User: The target is a RelE/ParE family toxin of a type II toxin-antitoxin system, from Chloroflexota.

Target sequence: MAFRDDLRQAFDLISHRPSVGAAATNVALPDVRRVYLGRIRYFIYYRVKPDQVEILALWHGNRGQNPEL

Starting binder: MKKKKKIYVFVDDEEDAILLLLSRIALDLPREERKRIFKEIERELERLGAKERVLEAFREYVKAVEEAEEEGVEPDIIFIRARLKLKKR

Predicted complex (target, then binder):
Amino acid sequence: MAFRDDLRQAFDLISHRPSVGAAATNVALPDVRRVYLGRIRYFIYYRVKPDQVEILALWHGNRGQNPEL
Amino acid sequence: MKKKKKIYVFVDDEEDAILLLLSRIALDLPREERKRIFKEIERELERLGAKERVLEAFREYVKAVEEAEEEGVEPDIIFIRARLKLKKR
């Protein structure tokens, strides 16, 4: 399946460096970050918890609106 | 017009979470390719032994997409809650 390795690599990155994403301040939930996957042109929205990361959404970078989390 | 539907499922398995996120990418593909990808995702979730609630959430998602297609409206976004443990730095 296409993009599966990209998502796995993104999960590894976020799990090792949860602060890598930019703060997503234009969504309703607090403490949300997003990282742009430039090869596939999608954002991953996630939230950092004390001992885990919550993956919230995959969102296409060409859309003009933010996801409704 | 959009058909809004939110489906939330907590997924503890990383590969299950990746497969559910791939379903969002499938929405951006032509209908025939999207249908093929949905079948592949279901097969992989079953092969990996995904819990029943995960499979049911995925099937509900597919049904919602098909219903939107029949109505001629754009399907809404699925929100997934996957938990990944932080790795040592």

All structures and binding outcomes here are computed, not measured.

What does E14Q+L29M+F79Y do to the binder? E14 touches target F11 near D12, L29 has no steady contact, and F79 rests on target E68 and L69.

Reply: The modelled interface improves, and this mutant becomes the parent. Y79 adds contacts with target A57 and W59 and a hydrogen bond to E68's backbone. Q14 removes a negative charge near D12, while M29 grazes F3. The new bond and reduced repulsion may both help.

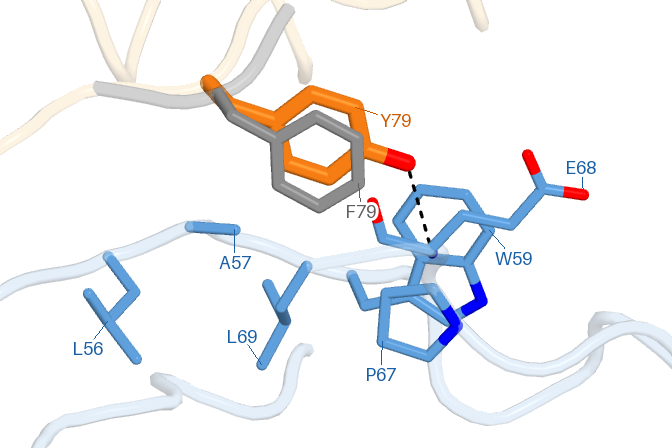
F79Y beside W59, E68 and L69, with the old side chain gray, the new one orange and target residues blue. In every panel, a dashed line is a polar contact in that particular model; only those that persist from model to model count as bonds in the text.

User: What about I25T+I77A+R81F+L86Q? I25 touches target F3, Y42 and L58; I77 meets W59; R81 meets E54 and L56; L86 covers P18, D51 and Q52.

Reply: By the model, it is far less likely to bind. T25 keeps only Y42, A77 loses contact, and F81 and Q86 change partners. Lost hydrophobic packing probably outweighs Q86's new hydrogen bonds.

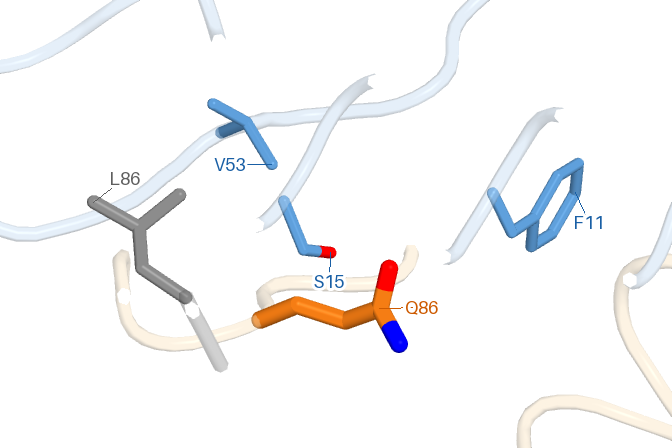
L86Q with target F11, S15 and V53, the old binder overlaid on the new pose.

User: And I41W+Y79N? I41 touches target M1; Y79 spans A57, W59, E68 and L69.

Reply: The modelled interface deteriorates sharply, with no reliable placement of the binder. Tryptophan's bulk or the missing tyrosine ring could be responsible.

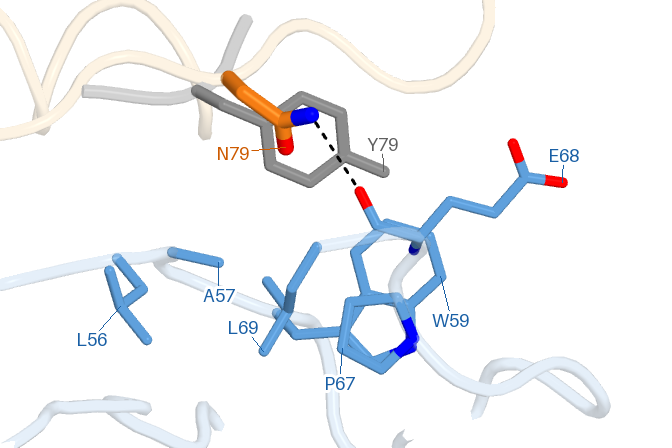
Y79N with target W59, E68 and L69.

User: How does M1G+A57G+K85P+R89Q fare? Of these binder residues, only K85 reaches the target, brushing S15, D51 and Q52.

Reply: The modelled interaction gets stronger, so these edits carry forward. P85 brushes the same residues and the others stay uninvolved. Proline might stiffen the strand's end, but the contacts offer no clear explanation.

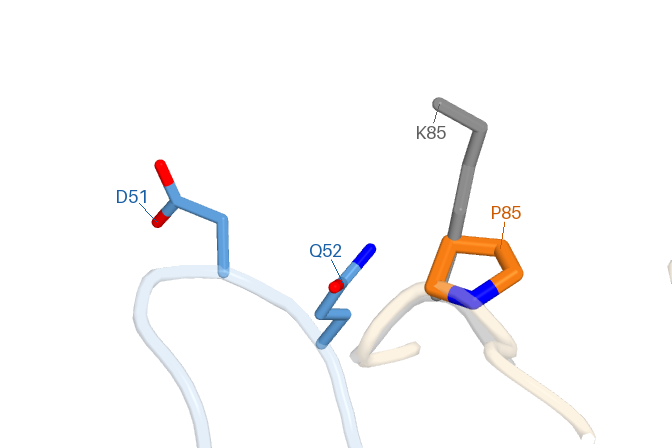
K85P near target D51 and Q52.

User: Consider L21V+E40K+L86F. L21 touches target F11, A57 and L58; E40 meets M1; L86 lies by P18 and bonds to D51's backbone.

Reply: Predicted binding becomes much less likely. V21 trades A57 for L7, and K40 only skims M1. F86 reaches V48 and P50 but loses the backbone bond, suggesting that its ring fits poorly.

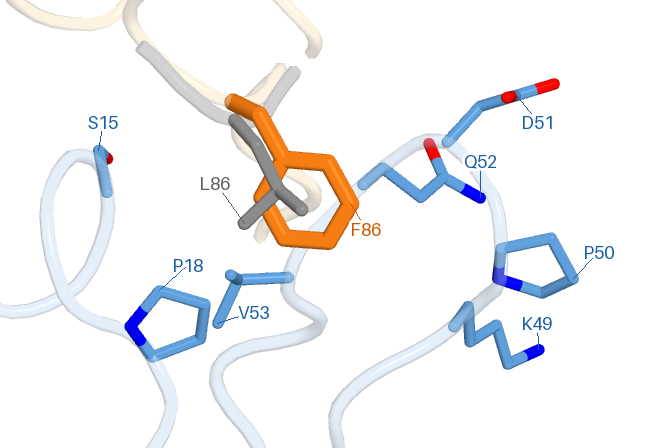
L86F among target P18, P50, D51 and Q52.

User: What happens with K6F+A17V+E44D+L84A? K6 pairs with target E68, E44 with R4, and A17 and L84 touch F11.

Reply: The modelled interaction weakens. F6 cannot form the salt bridge, and D44 keeps its own but leaves M1. V17 and A84 still touch F11, though binder L21 no longer does. Poorer charge pairing and packing may both contribute.

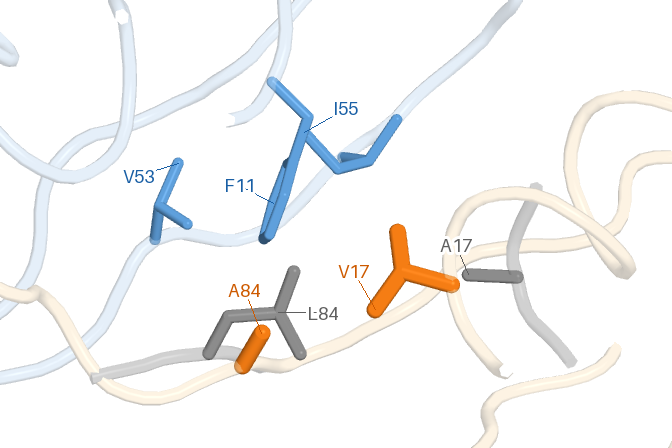
L84A and A17V with target F11, V53 and I55.

User: And E74H+R83N? E74 pairs with target R63; R83 pairs with E54 but sits near the positive K49.

Reply: The modelled interface is about as good as before, and the parent stays. Both new residues make only glancing contact. Perhaps those salt bridges matter little, or relief from K49's repulsion offsets their loss.

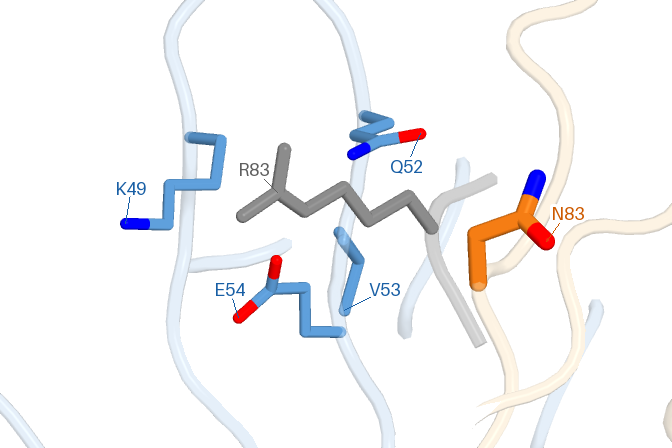
R83N beside target K49, Q52 and E54.

User: What of R24Y+I80W? R24 touches target Y42 and L58 near R63; I80 lies against I55 and bonds to L56's backbone.

Reply: The modelled interaction gets far weaker. Y24 contacts A57 and L58, while W80 scarcely meets the target and loses the backbone bond. Its bulk may disturb the pairing of binder and target strands.

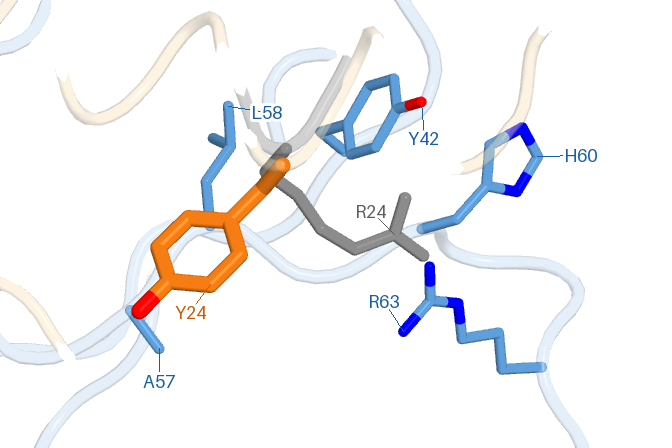
R24Y with target Y42, A57, L58 and R63.

User: How about K6P+E40N+Y79F+L84F? K6 and Y79 hold target E68, E40 touches M1, and L84 touches F11.

Reply: This mutant is much less likely to bind, by the model. P6, N40 and F79 all lose steady contact, although F84 adds I55. Releasing the target's C-terminal tail is a plausible cause.

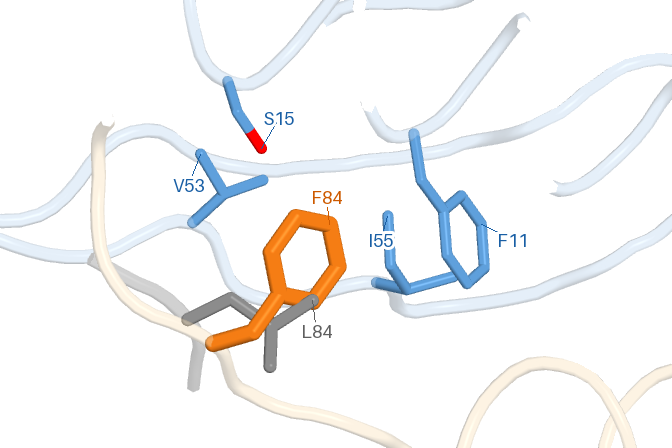
L84F near target F11, V53 and I55.

User: And E74L+K87S? E74 forms a salt bridge with target R63, and K87 with D12.

Reply: The modelled interface deteriorates greatly. Both bridges vanish, though S87 hydrogen-bonds to H16. Since the E74H mutant tolerates losing the R63 bridge, suspicion falls more on K87S.

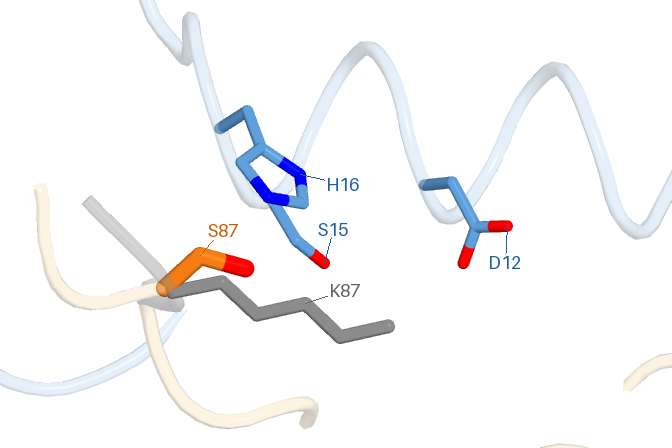
K87S with target D12, S15 and H16.

User: What does L22E+Y79K+R81N do? L22 nestles among target M1, F3, R4 and L7; Y79 lies along E68 and L69; R81 touches E54 and L56.

Reply: It greatly weakens the modelled interaction. E22 pairs with R4 but abandons the hydrophobic residues, K79 keeps only its hydrogen bond, and N81 makes faint contact. The new salt bridge seemingly cannot replace that packing.

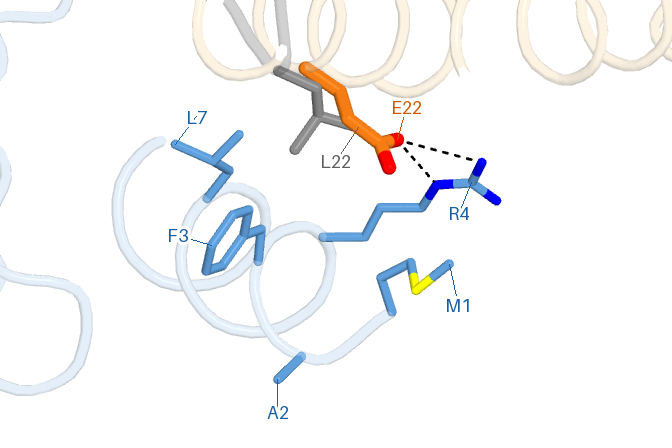
L22E among target M1, F3, R4 and L7.

User: Take I18E+L22Y+K87S. I18 touches target R4, L7, R8 and F11; L22 also touches L7; K87 pairs with D12.

Reply: Binding is far less likely in the model. E18 pairs with R4 and R8, but neither it nor Y22 contacts L7, and S87 drops the D12 bridge. The patch around L7 probably prefers aliphatic side chains.

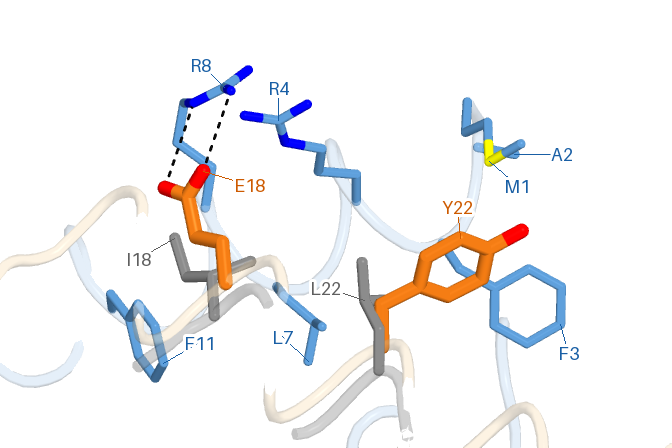
I18E and L22Y with target F3, R4, L7, R8 and F11.

User: And R24K+R81Y+L86E? R24 touches target Y42 and L58, R81 touches E54 and L56, and L86 sits by P18 and D51.

Reply: The modelled interface suffers badly. K24 just grazes L58, Y81 retains only E54, and E86 loses contact, possibly repelled by D51.

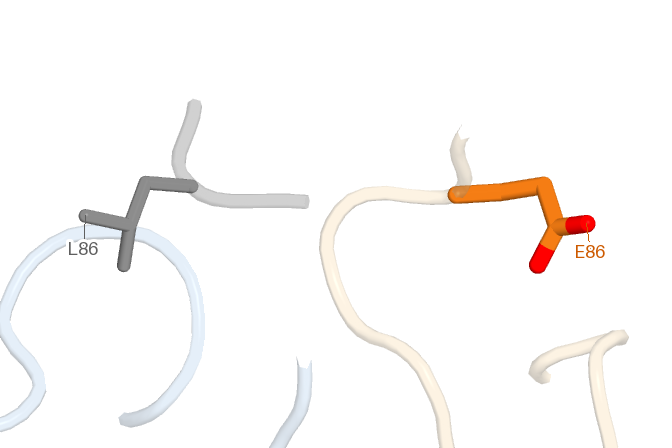
L86E, with the old binder overlaid on the new pose and no target residue close enough to draw.

User: What about R24V+R83L? R24 touches target Y42 and L58 near R63; R83 touches Q52 and E54 near K49.

Reply: By the model, this mutant is more likely to bind, and it becomes the parent. V24 rests on L58, and L83 against K49, Q52 and E54. Both edits remove a positive charge near another while keeping some packing, which probably helps despite the lost E54 bridge.

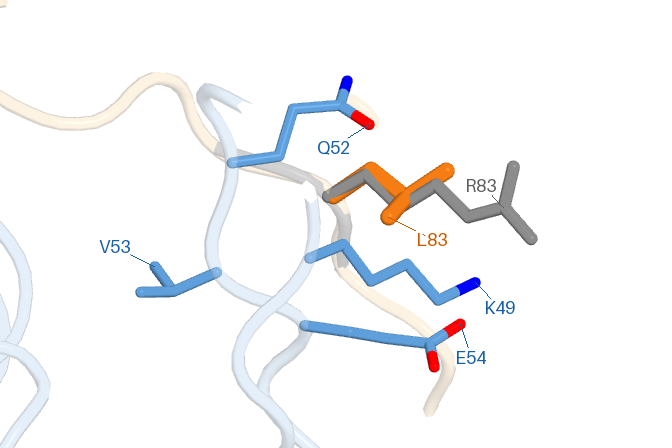
R83L beside target K49, Q52 and E54.

User: How does L21F+V24T+A82N fare? L21 touches target F11, A57 and L58; V24 touches L58; A82 bonds to I55's backbone.

Reply: The modelled interaction becomes much weaker. F21 and N82 both press on I55, while the more polar T24 hardly reaches L58. Crowding may be involved, as binder A17 loses target F11.

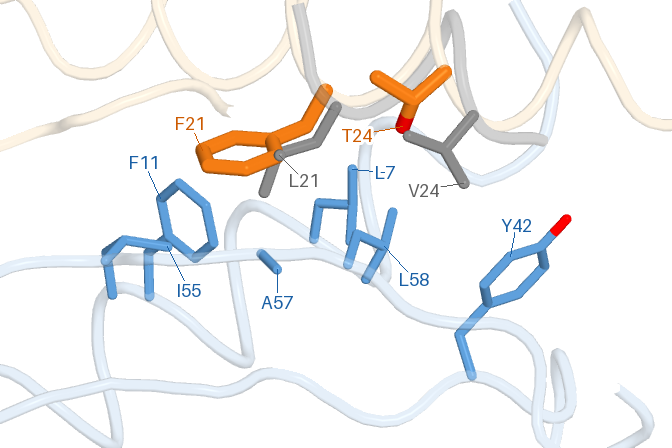
L21F and V24T with target F11, I55, A57 and L58.

User: And I18Y+V24Y+L84F? I18 and L84 both touch target F11, and V24 touches L58.

Reply: There is a large deterioration in the modelled interface. Y18 loses F11, although Y24 adds A57 and F84 adds I55. The rings may be too bulky here, but none is tested alone.

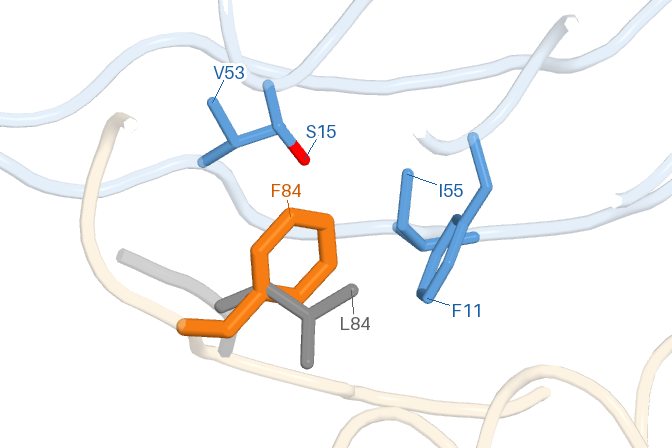
L84F with target F11, S15, V53 and I55.

User: What does K6A+D28L+Q89R give? K6 pairs with target E68, D28 bonds to Y42 and pairs with R63, and Q89 has no steady contact.

Reply: The model finds it less likely to bind. A6 and R89 make no steady contact, and L28 merely leans on Y42. The lost salt bridges and hydrogen bond are the likely cost.

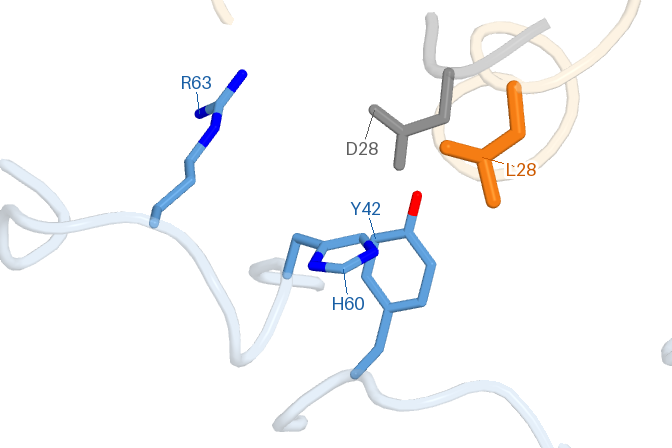
D28L near target Y42, H60 and R63.

User: Which design is best overall, and what does this target want?

Reply: The best carries E14Q+L29M+F79Y, M1G+A57G+K85P+R89Q and R24V+R83L. By the model, it is far more likely to bind than the start, and its interface is confidently predicted.

Final binder: GKKKKKIYVFVDDQEDAILLLLSVIALDMPREERKRIFKEIERELERLGAKERVLEGFREYVKAVEEAEEEGVEPDIIYIRALLPLKKQ

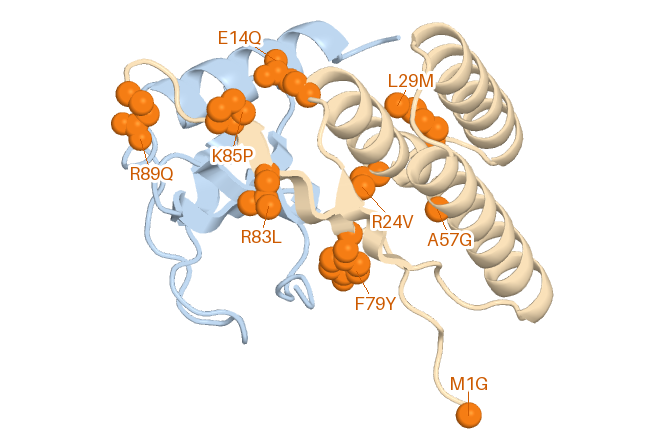
The whole final complex, target pale blue and binder pale orange, with side chains that differ from the start as orange spheres.

Because the edits come in groups, preferences at single positions are inferences. The predictions favor aliphatic side chains at binder I18, L21, L22, V24 and I25, covering target F3, L7, F11 and L58. They also favor a strand whose I80, A82 and L84 bond to the backbone of target L56, I55 and V53, with leucine at binder 86 beside target P18 and tyrosine at 79 along the target's tail.

Around that core, they favor keeping binder K6, D28 and K87 paired with target E68, R63 and D12, and binder E15 and E44 with target R4. Uncharged residues appear to suit binder 14, 24 and 83, where the original charges face like ones. The predictions argue against bulky aromatics at binder 18, 21, 22, 24, 80, 84 and 86, and against trading hydrophobic packing for charge, even when a salt bridge results.